# Designing a nanobody against ribosomal protein eL22

Our target is large ribosomal subunit protein eL22 from Malvoideae.

Target sequence: MSRGSMAGSKGKKKGVTFTIDCWKPVEDKIMDISSLEKFLQERIKVGGKAGALGETVMITREKSKFTVTSDGEFSKRYLKCLTKKYLKKHNVRDWLRVIASDKDRTVYELRYFNIAENEGEEED

Starting nanobody, numbered sequentially along its chain: QVQLQESGGGLVQPGGSLRLSCAASGSDVSRSISGWYRQPPGKQREWVATIITPENINYADSVKGRFAISRDNAKNTVYLQMNDLKPEDTAVYYCNALLYGVHSWGQGTQVTVSS

A model of the two together, with the target as the first chain:
């Protein structure tokens, strides 16, 4: 995990980076990528204050993926929580789940709900 | 396993209206995400509209304000109301259902807008 790079910091931390891969719902026209970007910009709290990302948190978008880079306290679970709130606000929670990638633990994927995966695969 | 059959296409003059119907079988339409796509002559299939819930509907820019997608769960049918039709709306229109990540397509219905 890239988060292990925090070891040895001397008061200047290398940032942590997490990605949300929205390829499937965007390709299928059930989600607007710009809408999620705006939601994250407005809801991520820095120093307890939402909507003021400054230089501490940077959101970059490449096609259907978001990358959130932070040099402060920012957890993978926090990103998952915000993304779930977005899905609920836009009435797509019944079809989409936020699932950690099997290949890269810094990446969340938006995957469709199915009966065989009814339990949901939660990530720490 | 959702089977889809479109109907309601035809020849219409510019400025006219048509309503397309998409009858679903094999599953309740309310359990899927429904959409309409179209393939103009000599062009690739393009997205037109998607209905996720009655409160979450998306349209392609080229049809906003002229087309309305809706769903009647009792009739297991998805509709596309097309108003103020233009020659560039001429295409084969396809119904689509997305259930558990799997797309199902109808056979298509021809819409021709010509004077």
């Amino acid at each position: 995990m890239s988060r292990g790079s925090m070891a040895g910091s001397k008061g200047k931390k290398k940032g942590v980076t997490f990605t949300i891969d929205c390829w499937k719902p965007v390709e299928d026209k059930i989600m607007d990528i710009s809408s999620l970007e705006k939601f994250l910009q407005e809801r991520i709290k820095v120093g307890g204050k939402a909507g003021a990302l400054g230089e501490t948190v940077m959101i970059t978008r490449e096609k259907s993926k978001f990358t959130v880079t932070s040099d402060g306290e920012f957890s993978k679970r926090y990103l998952k929580c915000l993304t779930k709130k977005y899905l609920k606000k836009h009435n797509v929670r019944d079809w989409l789940r936020v699932i950690a990638s099997d290949k890269d633990r810094t990446v969340y994927e938006l995957r469709y709900f199915n009966i065989a995966e009814n339990e949901g695969e939660e990530e720490d | 396993q959702v089977q889809l059959q479109e109907s309601g296409g035809g020849l219409v003059q510019p400025g006219g209206s048509l309503r397309l119907s998409c009858a679903a079988s094999g599953s309740d339409v309310s359990r899927s995400i429904s959409g309409w796509y179209r393939q103009p002559p000599g062009k690739q299939r393009e997205w037109v509209a998607t209905i996720i819930t009655p409160e979450n509907i998306n349209y392609a820019d080229s049809v906003k304000g002229r087309f309305a997608i809706s769903r009647d769960n009792a009739k297991n049918t998805v509709y596309l109301q097309m108003n103020d039709l233009k020659p560039e709306d001429t295409a084969v229109y396809y119904c689509n259902a997305l259930l558990y990540g799997v797309h199902s397509w109808g056979q298509g219905t021809q819409v021709t807008v010509s004077s």

Every structure and outcome here comes from computational prediction of the binding interface, and none has been measured.

## 1. Arg31 to Lys

We begin in the binder's CDR1 with Arg31 to Lys, and predicted affinity is essentially unchanged. Arginine only grazes the target's Trp95, while the lysine forms a hydrogen bond to it through the backbone. The edit preserves the positive charge, and the new bond brings no evident gain, so the starting design remains the parent.

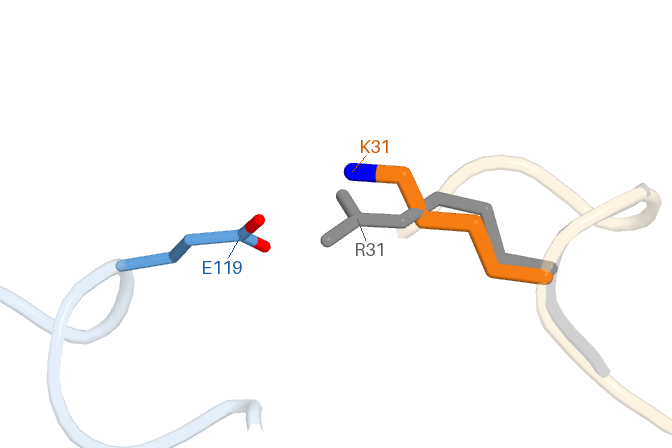
Arg31 to Lys near target Glu119, with the old binder laid onto the new pose, the old side chain gray, the new one orange and target residues blue. These views use one predicted model apiece and draw its polar contacts as dashes; the discussion ignores those that don't recur across predictions.

## 2. Gly101 to Arg

Over in CDR3, Gly101 to Arg is predicted to weaken binding. The glycine lightly brushes the target's Tyr112, but with arginine the complex cannot be modelled with confidence. Perhaps there is no room for a long side chain, or the loop needs glycine's flexibility. We keep the parent.

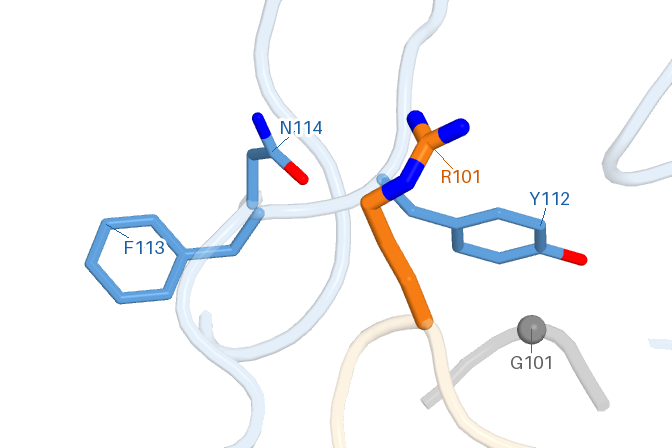
Gly101 to Arg, with target Tyr112, Phe113 and Asn114.

## 3. Asn58 to Ile

Now take Asn58 to Ile in CDR2, which leaves predicted binding about where it was. Asparagine skims the target's Lys29 and Ile30, whereas isoleucine rests against Ile30. Elsewhere, the binder's Thr50 gains a hydrogen bond to the Lys29 backbone, and its Tyr100 settles against target Trp95. These contacts do not explain the flat result, and the edit is not kept.

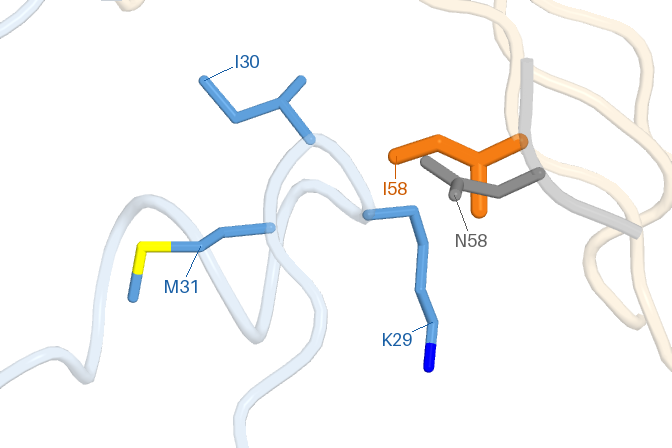
Asn58 to Ile, with target Lys29, Ile30 and Met31.

## 4. Ile52 to Asn

Staying in CDR2, Ile52 to Asn is predicted to destabilize the complex severely. In the parent, this isoleucine nestles against the target's Ile30, Val92 and Trp95, a hydrophobic patch. The candidate has no reliable binding geometry. A likely reason is that an amide gives up favorable interactions with water and gets little back from such a surface. Ile52 stays.

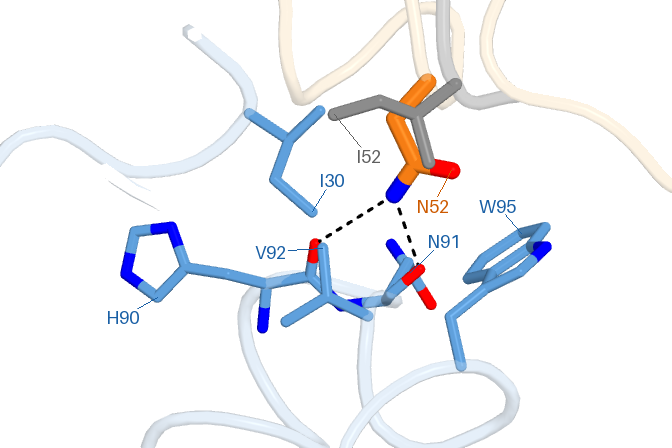
Ile52 to Asn, with target Ile30, His90, Asn91, Val92 and Trp95.

## 5. Ile33 to Val

What about Ile33 to Val, in CDR1? Predicted affinity decreases. Ile33 lies against the target's Ile30 and Trp95, the same patch that Ile52 uses, and with valine the binder's placement becomes uncertain. Valine is still hydrophobic and only one carbon smaller, which suggests that isoleucine's extra reach matters. The parent stands.

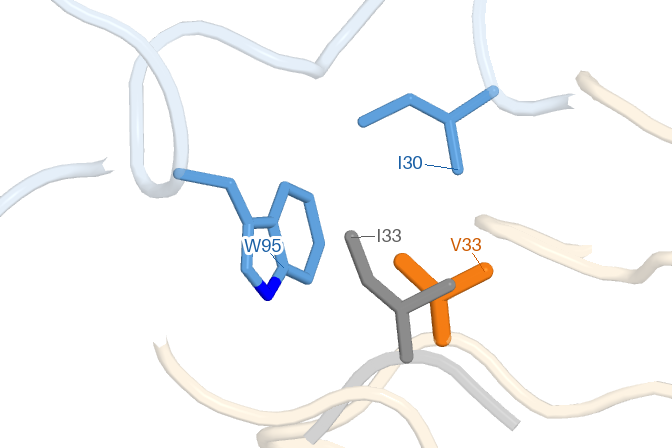
Ile33 to Val, with target Ile30 and Trp95.

## 6. Thr50 to Gln

The CDR2 edit Thr50 to Gln is expected to hurt. Threonine makes only glancing contact with the target's Asp28, Lys29 and Ile30. Glutamine hydrogen-bonds to the Asp28 backbone and leans on Lys29, but the binder's Thr53 loses its contact with target Trp95. The longer side chain may win its local bond by disturbing the fit nearby, and we leave it behind.

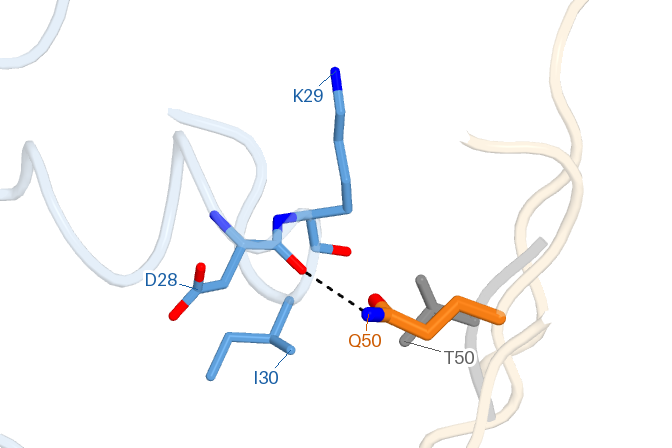
Thr50 to Gln, with target Asp28, Lys29 and Ile30.

## 7. Ile33 to Trp

We return to CDR1 for Ile33 to Trp, and predicted affinity falls sharply. Where isoleucine fits against the target's Ile30 and Trp95, tryptophan leaves us without a trustworthy model of the complex. Put this beside the valine candidate: both smaller and larger hydrophobic residues fare worse, so the site probably selects for size and shape. We retain Ile33.

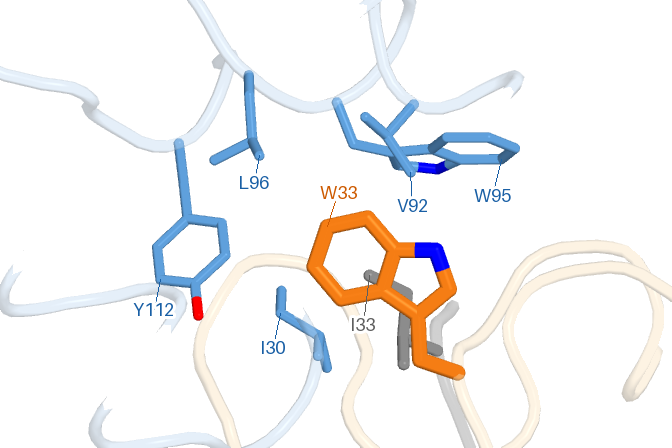
Ile33 to Trp, with target Ile30, Val92, Trp95, Leu96 and Tyr112.

## 8. Leu98 to Tyr

In CDR3, Leu98 to Tyr is predicted to weaken binding greatly. The parent's leucine sits against the target's Asp28 and Tyr112. You might imagine one tyrosine stacking on the other, but no dependable bound arrangement emerges. The rigid ring may simply be too bulky for this space, and the parent is unchanged.

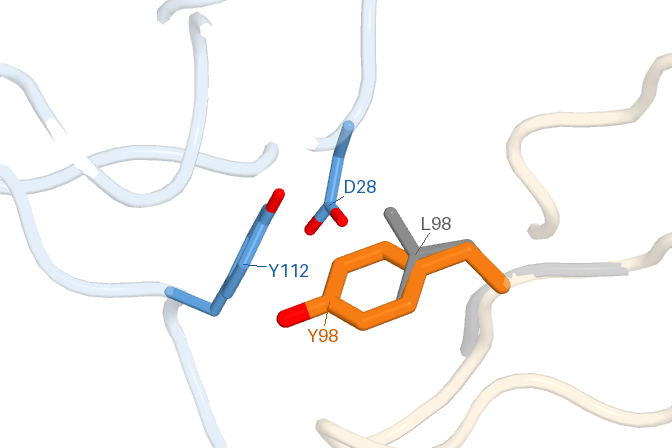
Leu98 to Tyr, with the variant laid onto the parent's pose and target Asp28 and Tyr112 drawn.

## 9. Asn58 to Leu

Back in CDR2, Asn58 to Leu is predicted to strengthen binding. In place of asparagine's faint contact with the target's Lys29 and Ile30, leucine lies snugly against Ile30 and Met31. The binder's Thr50 gains a hydrogen bond to the Lys29 backbone, and its Thr53 leaves target Trp95 to touch and hydrogen-bond with Asn91.

Why does leucine differ from isoleucine? Both bring the Thr50 bond, so that alone is unlikely to be the answer. Leucine branches farther from the backbone, which may let it reach the nonpolar Met31, though the shift at Thr53 could also contribute. This candidate becomes the parent.

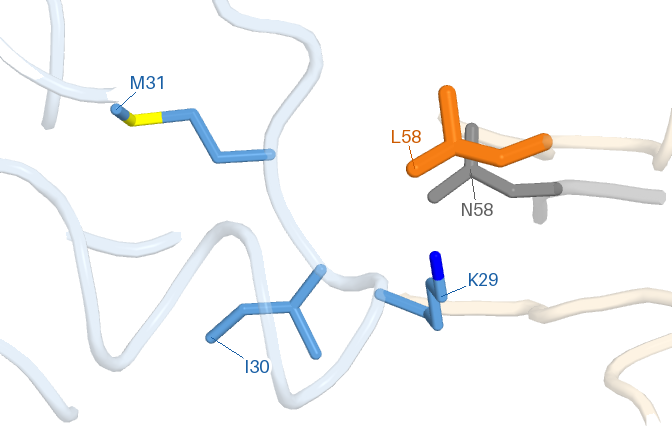
Asn58 to Leu, with target Lys29, Ile30 and Met31.

## 10. Arg31 to Lys

On the Leu58 parent, the CDR1 edit Arg31 to Lys makes no real difference to predicted affinity. Both side chains merely brush the target's Trp95, and the backbone hydrogen bond we saw earlier does not appear. This position seems peripheral, and we keep arginine.

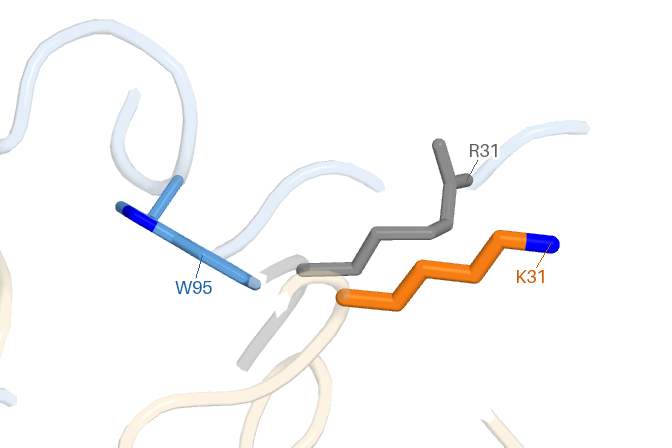
Arg31 to Lys on the Leu58 parent, with target Trp95.

## 11. Tyr100 to Lys

Next comes Tyr100 to Lys in CDR3, which is predicted to destabilize the complex. In this parent, the tyrosine lies against the target's Trp95, Phe113 and Ile115. Lysine holds no consistent contact with the target, and the binder's Thr53 also loses its hydrogen bond to target Asn91. A flexible, charged side chain is probably a poor substitute for a ring among these nonpolar groups. Tyr100 stays.

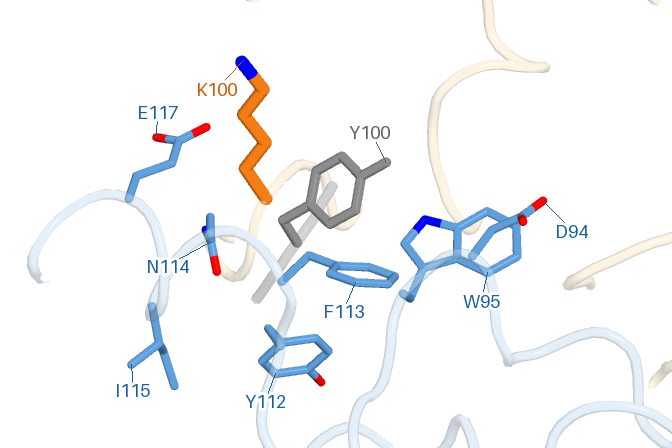
Tyr100 to Lys, with target residues including Trp95, Phe113, Ile115 and Glu117.

## 12. Tyr100 to Leu

At the same position, Tyr100 to Leu also lowers predicted affinity. Tyrosine's close contacts with the target's Trp95, Phe113 and Ile115 dwindle to a light touch on Phe113. Since leucine is uncharged, lysine's charge is unlikely to be the whole story. Both results suggest that this surface needs the breadth and reach of the ring, so we keep it.

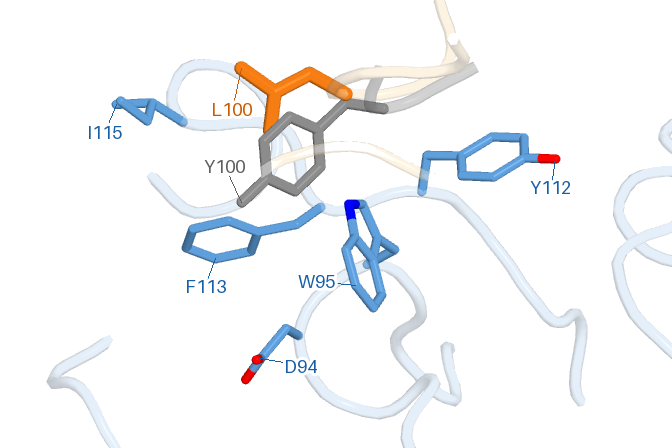
Tyr100 to Leu, with target residues including Trp95, Phe113 and Ile115.

## 13. Leu98 to Asn

Consider Leu98 to Asn, also in CDR3. This edit is expected to help. In the current parent, leucine presses against the target's Asp28, putting a hydrocarbon beside a charged group. Asparagine instead forms a hydrogen bond with target Tyr112. Recall that tyrosine fared far worse than leucine here: the site appears to suit a compact polar side chain. We carry Asn98 forward alongside Leu58.

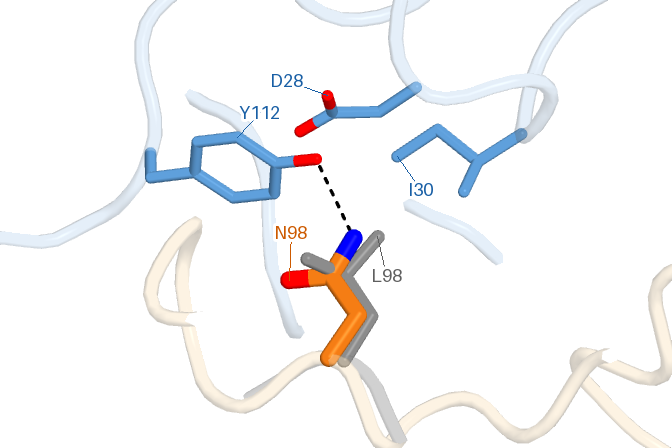
Leu98 to Asn, with target Asp28, Ile30 and Tyr112.

## 14. Leu58 to Gln

With Leu58 to Gln in CDR2, predicted affinity decreases. Glutamine hydrogen-bonds to the backbone of the target's Ile30, but gives up leucine's close fit against Ile30 and Met31. Like the original asparagine, it offers an amide where covering nonpolar side chains seems to be worth more. The parent keeps its leucine.

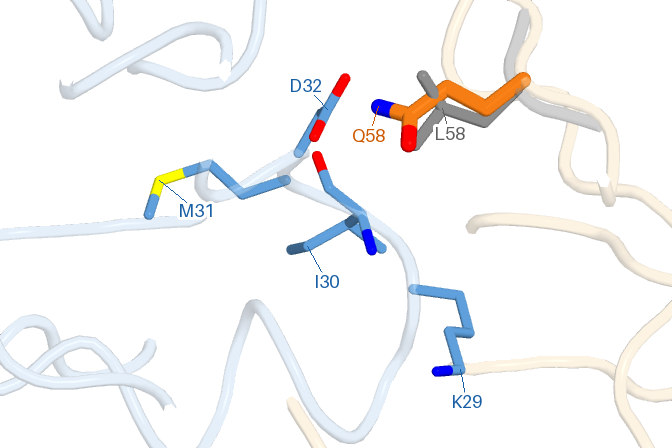
Leu58 to Gln, with target Lys29, Ile30, Met31 and Asp32.

## 15. Leu99 to Arg

Leu99 to Arg, in CDR3, is expected neither to help nor to hurt. Leucine only grazes the target's Ile115, and arginine does the same. The target's tail is acidic, yet the added positive charge finds no steady partner there. Tolerance of such a different side chain suggests that this one contributes little, and the edit is not kept.

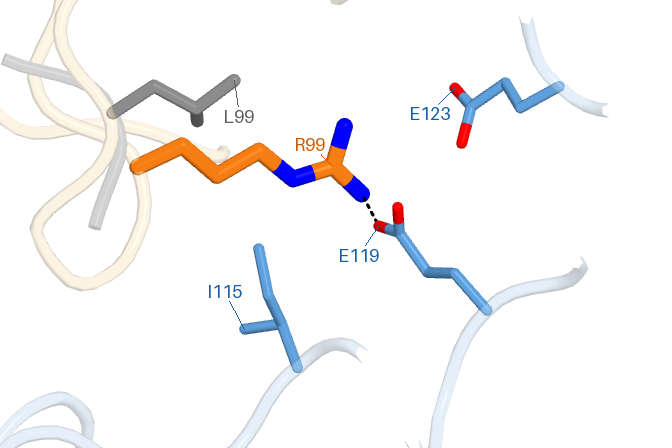
Leu99 to Arg, with target Ile115, Glu119 and Glu123.

## 16. Thr53 to Asp

For Thr53 to Asp in CDR2, predicted binding holds roughly steady. In this parent, threonine rests against the target's Asn91 without a hydrogen bond, and aspartate keeps the contact while adding one. However, the binder's Ile52 loses contact with target Trp95, and its Asn56 loses a hydrogen bond to the target's His90 backbone. The gain and losses may cancel. We stay with threonine.

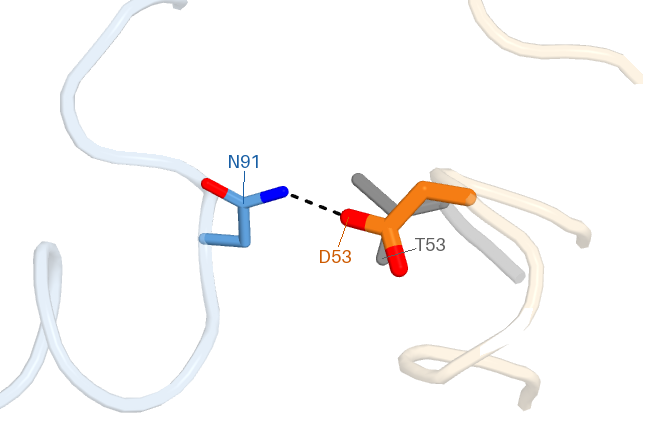
Thr53 to Asp, with target Asn91.

## 17. Arg31 to Lys

With both Leu58 and Asn98 in place, Arg31 to Lys again leaves predicted affinity about the same. Either residue makes only marginal contact with the target's Trp95. Across these parents, this CDR1 position shows no preference between the two basic side chains, and arginine remains.

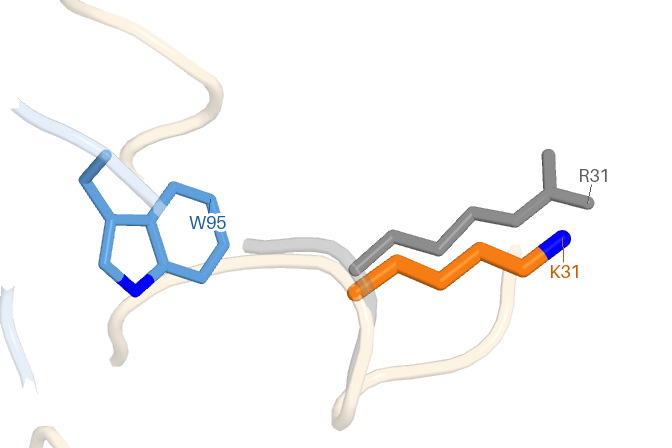
Arg31 to Lys on the Leu58 and Asn98 parent, with target Trp95.

## 18. Leu58 to Trp

In CDR2, Leu58 to Trp is predicted to weaken binding. The tryptophan lies against the target's Asp32, losing leucine's contacts with Ile30 and Met31. Its ring may be too large to settle where leucine does. Taken with the isoleucine candidate, this suggests that being hydrophobic is not enough here. We keep the parent.

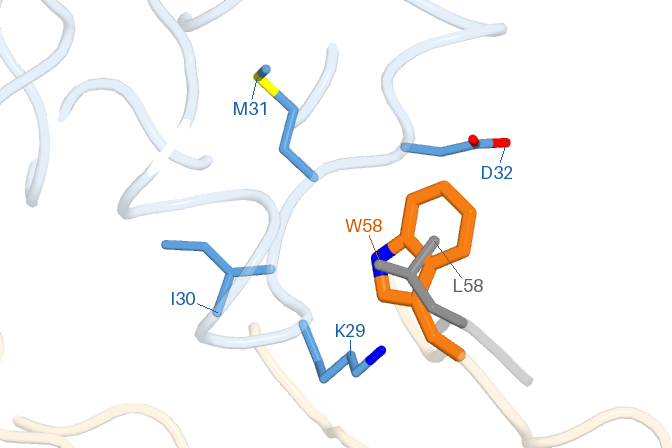
Leu58 to Trp, with target Lys29, Ile30, Met31 and Asp32.

## The best design and what this target wants

The best design carries Asn58 to Leu and Leu98 to Asn. It is predicted to bind far better than the starting nanobody, although confidence in its modelled interface is only moderate.

Final sequence: QVQLQESGGGLVQPGGSLRLSCAASGSDVSRSISGWYRQPPGKQREWVATIITPENILYADSVKGRFAISRDNAKNTVYLQMNDLKPEDTAVYYCNANLYGVHSWGQGTQVTVSS

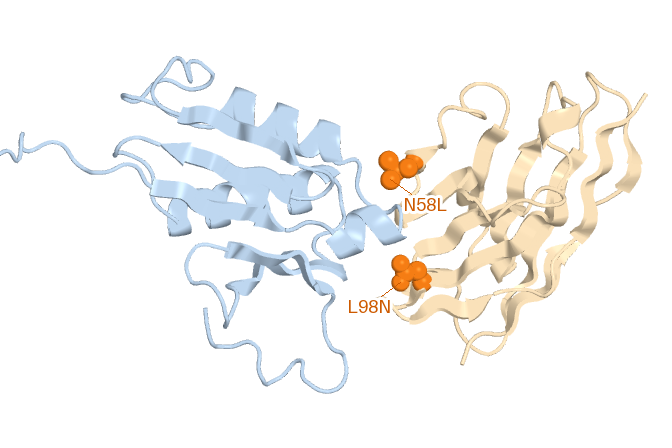
The whole final complex, with the target pale blue, the binder pale orange and the side chains that differ from the start as orange spheres.

So what do the predictions favor? At the center, they favor well-fitted hydrophobic side chains: the binder's Ile33 and Ile52 over the target's Ile30 and Trp95, with Ile52 also reaching Val92. Leucine at binder position 58 extends that coverage to Met31. In CDR3, they favor the aromatic Tyr100, which in the final model meets the target's Trp95, Tyr112, Phe113 and Ile115.

Around that center, they favor compact polar residues: asparagine at binder position 98, bonding to target Tyr112, and threonine at 50, bonding to the Lys29 backbone. The binder's Asn56 bonds to the target's His90 backbone, His103 bonds to Asp28, and framework Trp47 rests on Lys29, but no candidate tests these positions. Binder positions 31, 53 and 99 tolerate the edits tried without gaining from them.

The predictions disfavor bulky rings at binder positions 33, 58 and 98, long side chains at 50 and 101, amides at 52 and 58, shortening Ile33, and removing the ring at 100. Above all, they suggest that a new hydrogen bond is a poor trade if it costs a close fit against this target's hydrophobic surface.